# Designing a nanobody against an ABM domain-containing protein

The target is an ABM domain-containing protein from Chloroflexota: MYGTIARLRVKPGSTAKLSEELAKYPRLKIAGFVTTMLFRMDADADECYLVVAFKDKETYVANARDPKQDERYRRVRALLLADPEWHDGEIVWSERAVILPASFKVSSMG

The starting nanobody, numbered sequentially along its chain: QVQLVESGGGLVQAGGSLRLSCAASGIVDRIEYMGWYRQAPGKERELVAGIEFSTDTTYYADSVKGRFTISRDNAKNTVYLQMNSLKPEDTAVYYCAASLLSHIFRLYWGQGTQVTVSS

Modelled complex:
Amino acid sequence: MYGTIARLRVKPGSTAKLSEELAKYPRLKIAGFVTTMLFRMDADADECYLVVAFKDKETYVANARDPKQDERYRRVRALLLADPEWHDGEIVWSERAVILPASFKVSSMG
Amino acid sequence: QVQLVESGGGLVQAGGSLRLSCAASGIVDRIEYMGWYRQAPGKERELVAGIEFSTDTTYYADSVKGRFTISRDNAKNTVYLQMNSLKPEDTAVYYCAASLLSHIFRLYWGQGTQVTVSS
């Protein structure tokens, strides 16, 4: 997997709108898109970190070259005080916890 | 902080050839990608051809494979699009674009150059 960790300086009061723009990504069925996360930092509520993950570097780069992605970025950028600080990299390990249905009993969790 | 200037557009007969050029200026040492895009009236802008600077990996739209060739001058921040066997459906405004940083940054766009292919 491949992706970025980006530091965002968000316009005061705009974190909710930023979350709304990012929530559209899973519905777009972008080739190779895996997940995104937005952190609001404890030390500064207007500082966020965006995590984006793709299946591989090839699909990550292909999305970056799509004019539709440029349009999406411009809407996100309008909510920021400055350009994001992008940190691209290979995701060398990732794991998701199993979420058990509420009907599962504790003794059956393995 | 990147300016892109396209040239080489014009009117050409079907079956003819054109060569487009795109010269980059400004913070050009941070360019990672340049590409050619086109937009016909009433249609969305689409990728025609692109080149990654670090690997020289090239991309082509299926509709232009075998007819168009993207290249760059290693000594200059200039890319070229050689367009052969032109068809009326290739008629569009052709835009040069560049990327300076990672994938979800905006593209920097040129002003566009008109290509018209007469039947």
């Amino acid at each position: 997997m491949y992706g970025t960790i980006a530091r965002l300086r968000v316009k005061p009061g705009s974190t909710a709108k930023l979350s709304e723009e990012l929530a559209k990504y899973p519905r777009l069925k972008i080739a190779g898109f895996v997940t995104t996360m937005l952190f609001r930092m404890d030390a500064d509520a207007d500082e966020c970190y965006l995590v984006v993950a793709f299946k591989d570097k090839e699909t990550y780069v292909a999305n970056a070259r799509d004019p539709k992605q440029d349009e999406r970025y411009r809407r996100v950028r309008a909510l920021l005080l400055a350009d994001p600080e992008w940190h691209d990299g290979e995701i060398v390990w990732s794991e998701r916890a199993v979420i058990l249905p509420a009907s599962f009993k504790v003794s059956s969790m393995g | 902080q990147v300016q892109l200037v396209e040239s080489g557009g014009g009117l050409v007969q079907a079956g003819g050839s054109l060569r487009l050029s795109c010269a980059a200026s400004g913070i050009v040492d941070r360019i990672e990608y340049m590409g050619w895009y086109r937009q016909a009236p009433g249609k969305e802008r689409e990728l025609v051809a692109g080149i990654e600077f670090s690997t020289d990996t090239t991309y082509y739209a299926d509709s232009v494979k075998g007819r168009f060739t993207i290249s760059r001058d290693n000594a200059k921040n200039t890319v070229y699009l050689q367009m052969n066997s032109l068809k009326p459906e290739d008629t569009a405004v052709y835009y040069c674009a560049a990327s300076l940083l990672s994938h979800i940054f905006r593209l920097y766009w040129g002003q566009g150059t008109q290509v018209t292919v007469s039947s």

All structures and binding effects here are computed, not measured.

## CDR3 and the target's Trp86–Asp88 strand

Tyr33→Trp + His103→Gln + Arg106→Gln is expected to help, and becomes the working design. In CDR3, Arg106 lay against the target's Tyr73, close to the like charge of Arg74. Neutral Gln106 instead packs and hydrogen-bonds with the target's Tyr73, Asp83 and Trp86. Gln103 finds Trp86, which histidine did not, while CDR1's Trp33 covers target Arg65 as tyrosine did. The pose shifts, and the backbone of binder residues 102–104 now bonds to target Asp88. No single mutation can take the credit.

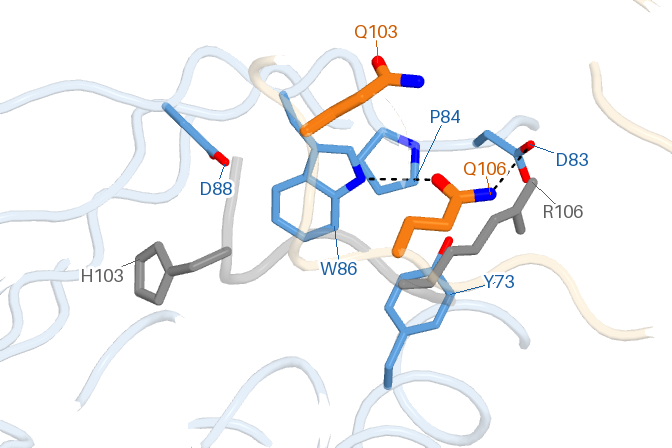
Arg106→Gln and His103→Gln near Tyr73, Asp83, Trp86 and Asp88, with the old binder laid onto the new pose (old side chains gray, new orange, target blue). In every panel, a dashed line is a polar contact in that particular model; the description keeps to bonds found in a majority of the models.

Ser102→Asp + Leu107→Asp is expected to hurt badly, and no reliable pose emerges. The binder's Ser102 paired backbone to backbone with target Asp88, and Leu107 grazed target Asp70, so both new carboxylates probably meet repulsion.

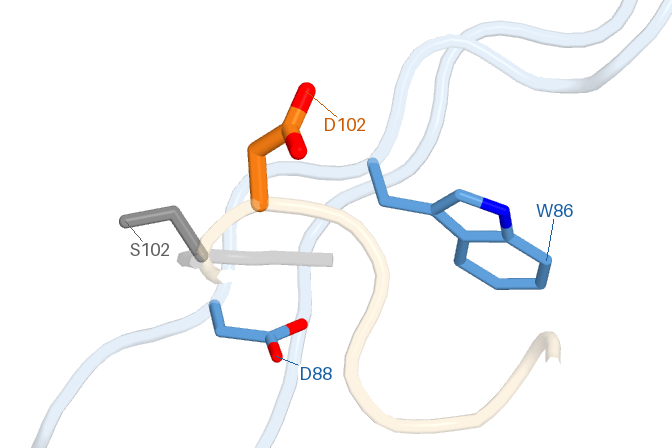
Ser102→Asp near target Trp86 and Asp88, laid onto the earlier design's pose.

On its own, Ser99→Gln is expected to hurt. Serine had no stable contact, and the longer glutamine reaches target Arg65 to pack and hydrogen-bond. However, binder residues 102 and 103 lose their backbone bonds to Asp88, suggesting that in this loop the new contact pulls CDR3 off the strand.

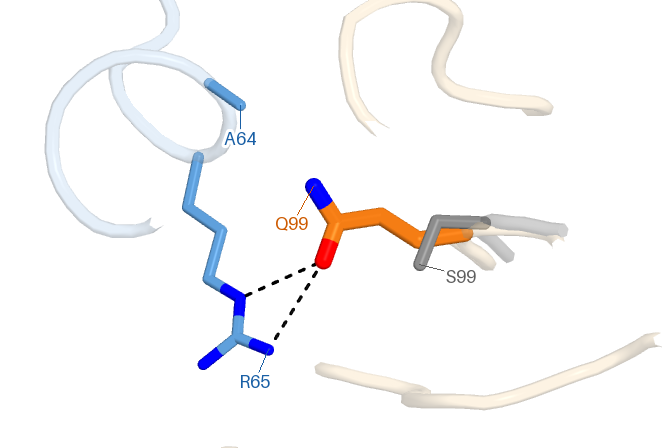
Ser99→Gln beside target Ala64 and Arg65.

## CDR3 against the target's helices

With Trp33→Tyr + Ile104→Arg + Phe105→Tyr + Gln106→His, predicted binding suffers. Ile104 lay on the target's Tyr60, Val61 and Ala64; arginine leaves that patch for a salt bridge with Asp88 and sits near the like charge of Arg65. The binder's Tyr33 still covers Arg65, and Tyr105 adds a hydrogen bond to Tyr60, but His106 lacks glutamine's bonds. The pose shifts and the backbone bonds to Asp88 disappear, which the salt bridge apparently cannot offset.

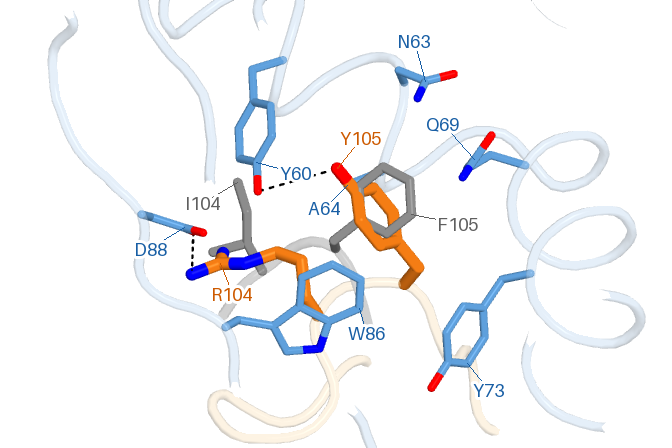
Phe105→Tyr and Ile104→Arg among target Tyr60, Ala64, Trp86 and Asp88.

Trp33→Tyr + Ser99→Thr + Phe105→Tyr + Gln106→His is also expected to hurt. The binder's Tyr33 keeps its contact with target Arg65, which Thr99 only brushes, and Tyr105 trades target Tyr60 for Ala64 and Tyr73. His106 retains only packing against Tyr73, and binder residues 102 and 103 again release Asp88. The missing hydrogen bonds are a likely cost.

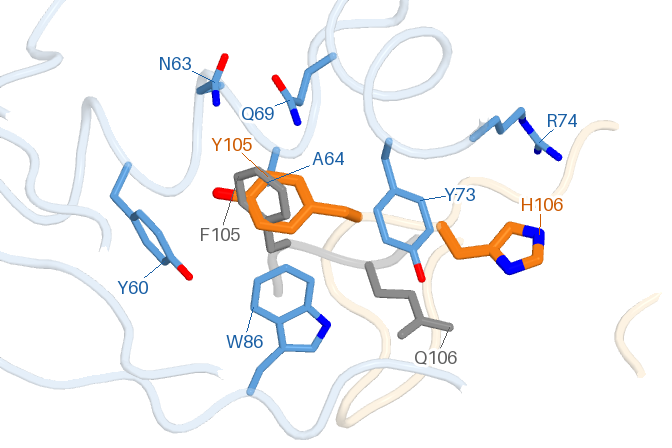
Phe105→Tyr and Gln106→His near target Tyr60, Tyr73 and Trp86.

Phe105→Lys is expected to make little difference, and is not kept. Lysine gives up target Gln69 but still lies against Tyr60 and Trp86, presumably through its aliphatic stem. An aromatic ring seems dispensable here.

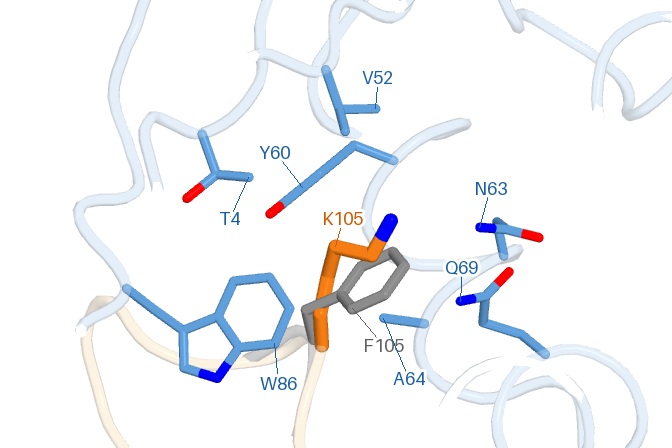
Phe105→Lys among target Tyr60, Gln69 and Trp86.

Glu32→Ser + Glu52→Asp + Ile104→Tyr + Leu107→Phe leaves predicted binding about level, so the working design stands. The binder's Ser32 skims target Arg65 as glutamate did, and Asp52 in CDR2 preserves the salt bridge to it. Tyr104 reaches the target's Tyr2 and hydrogen-bonds to Lys57, while Phe107 settles on Ala64 and Arg65. These gains may be cancelled as binder Gln103 loses its bond to Asp88 and Gln106 its packing on Tyr73.

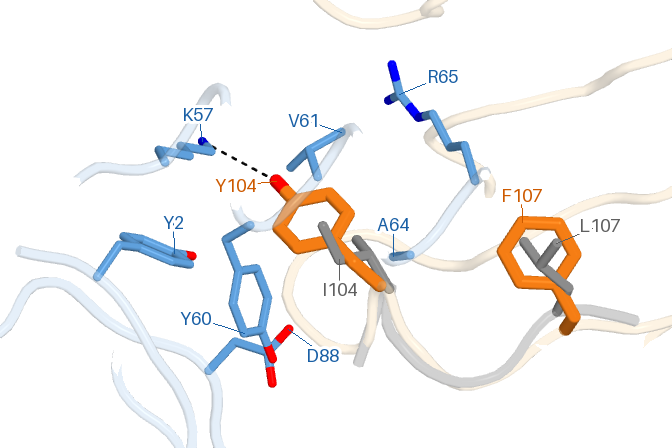
Ile104→Tyr and Leu107→Phe near target Tyr2, Lys57, Ala64 and Arg65.

## The backbone contacts with target Asp88

Ser54→Gly + Ser102→Asn is expected to help, and is carried into the working design. Binder position 54 in CDR2 makes no lasting contact before or after, and Asn102 keeps serine's backbone pairing with target Asp88. The contacts do not explain the gain.

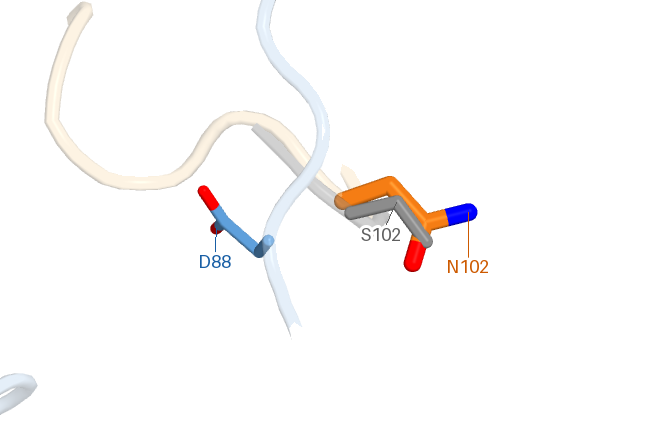
Ser102→Asn beside target Asp88.

A large predicted loss follows Asn102→Gly + Leu107→Tyr. Gly102 still pairs with target Asp88, and Tyr107 rests on the target's Ala64 and Arg65, much as phenylalanine did. Glycine may make the loop too flexible, or tyrosine may fit poorly, but the contacts show no clear cause.

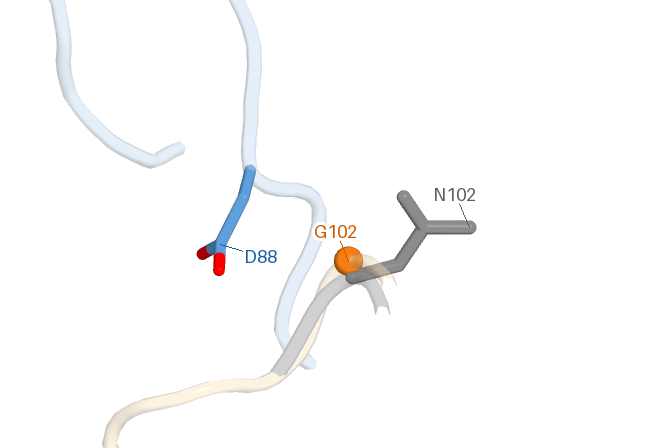
Asn102→Gly beside target Asp88.

Trp33→Ser + Gln106→Arg is expected to hurt severely, leaving no dependable pose. Serine removes the ring that covered target Arg65, and arginine replaces the amide bonded to the target's Tyr73, Asp83 and Trp86. The starting design held a pose with Arg106, so losing the ring plausibly contributes.

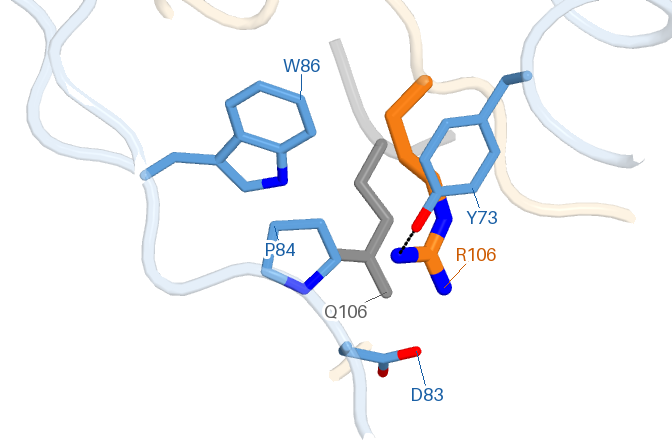
Gln106→Arg near target Tyr73, Asp83 and Trp86.

For Asn102→Gly + Ile104→Pro + Phe105→Ala, the prediction is much weaker binding. Pro104 has no backbone NH to donate, and binder residues 102–104 all lose their bonds to target Asp88. Ala105 touches only target Trp86, to which Gln106 no longer hydrogen-bonds, and binder Glu32 loses a salt bridge with Arg65. Glycine and proline probably disturb the loop's fit along the strand.

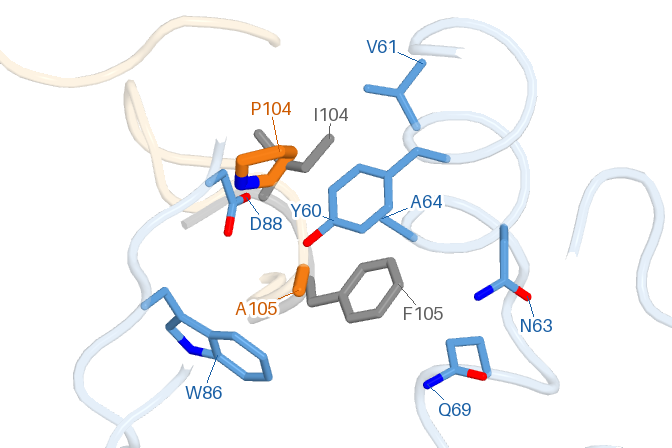
Ile104→Pro and Phe105→Ala near target Tyr60, Val61, Trp86 and Asp88.

Ile104→Tyr alone is expected to be roughly neutral, and is not adopted. Tyrosine keeps the backbone bond to target Asp88 and the packing on Tyr60 and Val61, exchanging Ala64 for Tyr2 and Lys57. The binder's Glu32 loses its salt bridge to Arg65, perhaps balancing the wider contact.

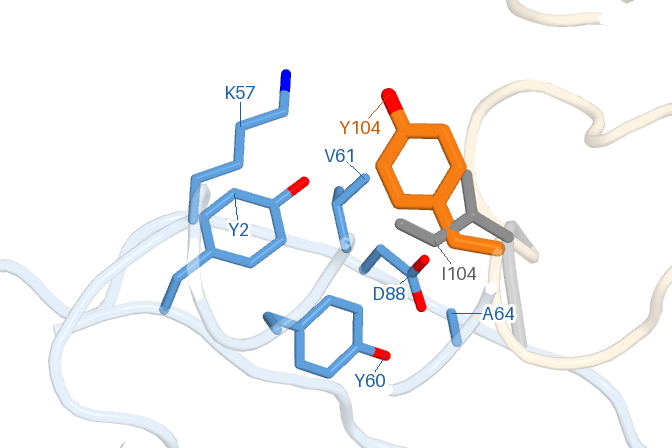
Ile104→Tyr among target Tyr2, Lys57, Tyr60 and Val61.

## Around the target's Tyr73, Trp86 and Tyr60

Asn102→Lys + Gln106→Met is expected to hurt considerably. Methionine is close to glutamine in size and still packs against the target's Tyr73 and Asp83, but cannot reproduce the amide's hydrogen bonds. Lys102 merely grazes target Trp86, and binder residues 102–104 all let go of Asp88. Either mutation could contribute.

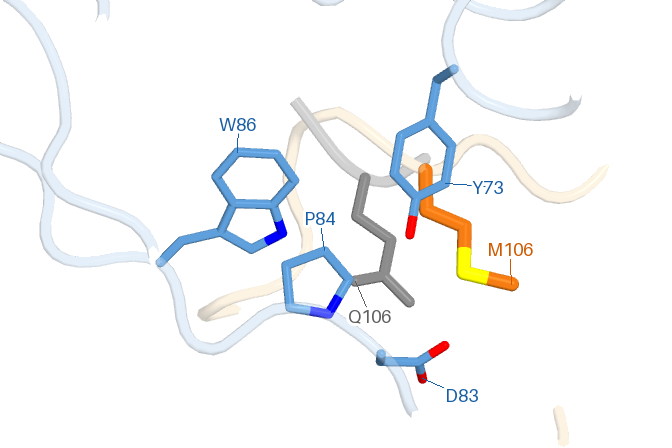
Gln106→Met near target Tyr73, Asp83 and Trp86.

Gln106→Tyr by itself brings a steep predicted decline. The ring packs against the target's Tyr73 and Trp86, but the hydrogen bonds to both and to Asp83 are gone. With this position isolated, the inference is firmer: the site favors an amide that can both donate and accept, and packing is no substitute.

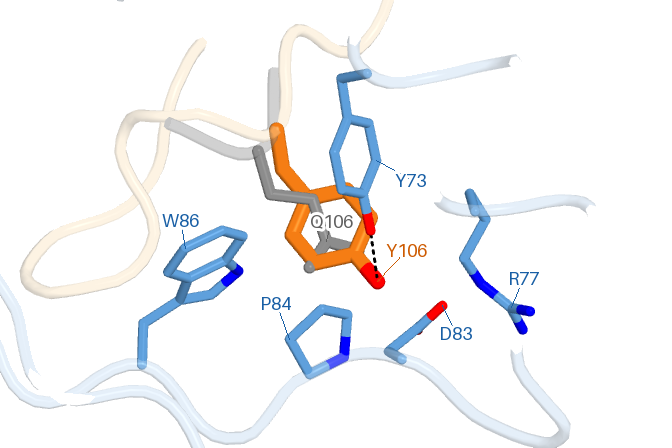
Gln106→Tyr among target Tyr73, Arg77, Asp83 and Trp86.

Phe105→Tyr + Gln106→His is expected to hurt too. Tyr105 adds contacts with the target's Thr4 and Gln69 and a hydrogen bond to Asn63, whereas His106 is left leaning on Tyr73 alone. Losing glutamine's bonds again appears to outweigh gains next door.

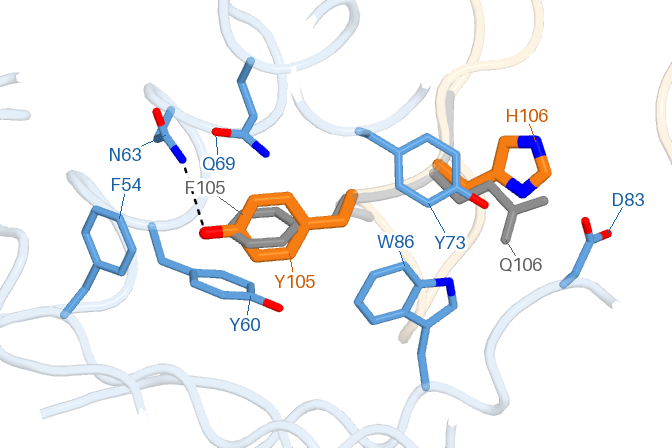
Phe105→Tyr and Gln106→His near target Tyr60, Gln69, Tyr73 and Trp86.

Phe105→Ala is expected to help, and joins the working design. Phenylalanine touched the target's Tyr60, Ala64 and Trp86, while alanine touches only Trp86. Lost packing does not explain an improvement, though the ring may have been slightly crowded. The earlier decline with Ala105 therefore probably came from the accompanying glycine and proline.

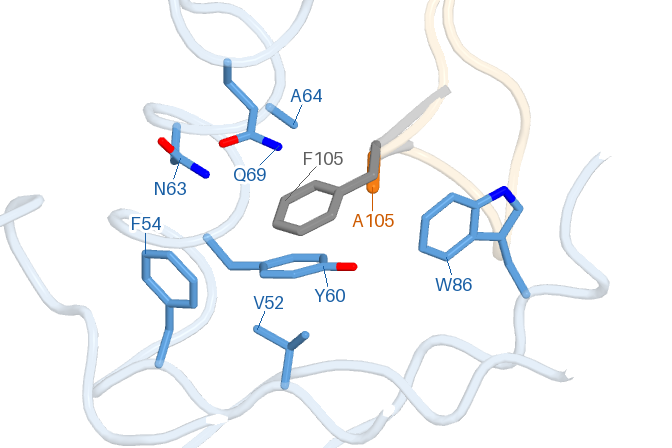
Phe105→Ala among target Tyr60, Ala64 and Trp86.

Ser99→Gln + Leu101→Ser + Asn102→Arg + Ile104→Tyr is expected to help, and is kept. Gln99 hydrogen-bonds to target Arg65 and the backbone of Val61, where serine made no stable contact. Tyr104 extends to the target's Tyr2, hydrogen-bonds to Lys57 and retains the backbone bond to Asp88. Arg102 gives up its pairing with Asp88, Ser101 stays clear of the target as leucine did, and binder Glu32 loses its salt bridge. Since Gln99 alone hurt and Tyr104 alone was neutral, the benefit seems to depend on the surrounding loop.

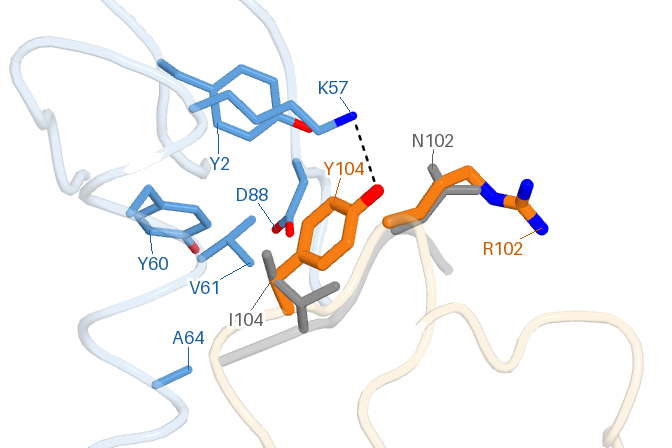
Ile104→Tyr and Asn102→Arg near target Tyr2, Lys57, Tyr60 and Asp88.

## The whole interface

This design is the best overall, with a confidently modelled interface and predicted binding far better than at the start: QVQLVESGGGLVQAGGSLRLSCAASGIVDRIEWMGWYRQAPGKERELVAGIEFGTDTTYYADSVKGRFTISRDNAKNTVYLQMNSLKPEDTAVYYCAAQLSRQYAQLYWGQGTQVTVSS

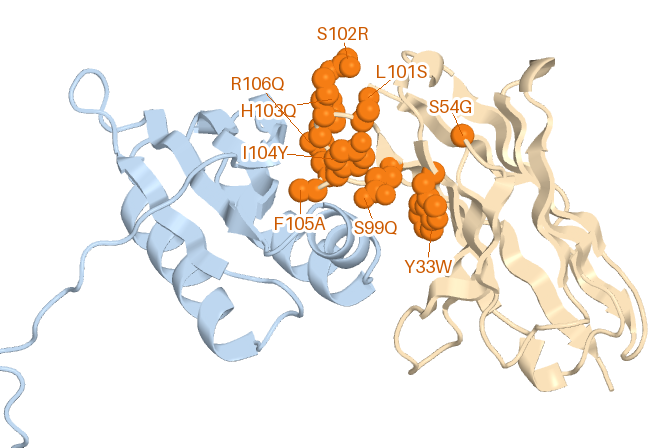
The final complex, with the target pale blue, the binder pale orange and side chains that differ from the start as orange spheres.

The predictions most clearly favor glutamine at binder position 106, hydrogen-bonded to the target's Tyr73, Asp83 and Trp86. They also favor a CDR3 that keeps the backbone of residues 103 and 104 bonded to target Asp88; the pairing at 102 can be spared. Position 104 suits isoleucine or tyrosine over the target's Tyr60 and Val61, and alanine is preferred to phenylalanine at 105.

Target Arg65 is the other focus, met by an aromatic ring at binder position 33, an acid at 52 and, in a suitable loop, glutamine at 99. The framework completes the modelled interface, with Tyr37 on target Arg65 and Pro67, Arg45 on Pro67, Glu44 paired with Lys68, and Trp109 on Asp70.

The predictions argue against replacing the binder's Gln106. Less firmly, because these mutations came in combinations, they disfavor acids at binder positions 102 and 107, glycine at 102, proline or arginine at 104, tyrosine at 107 and serine at 33.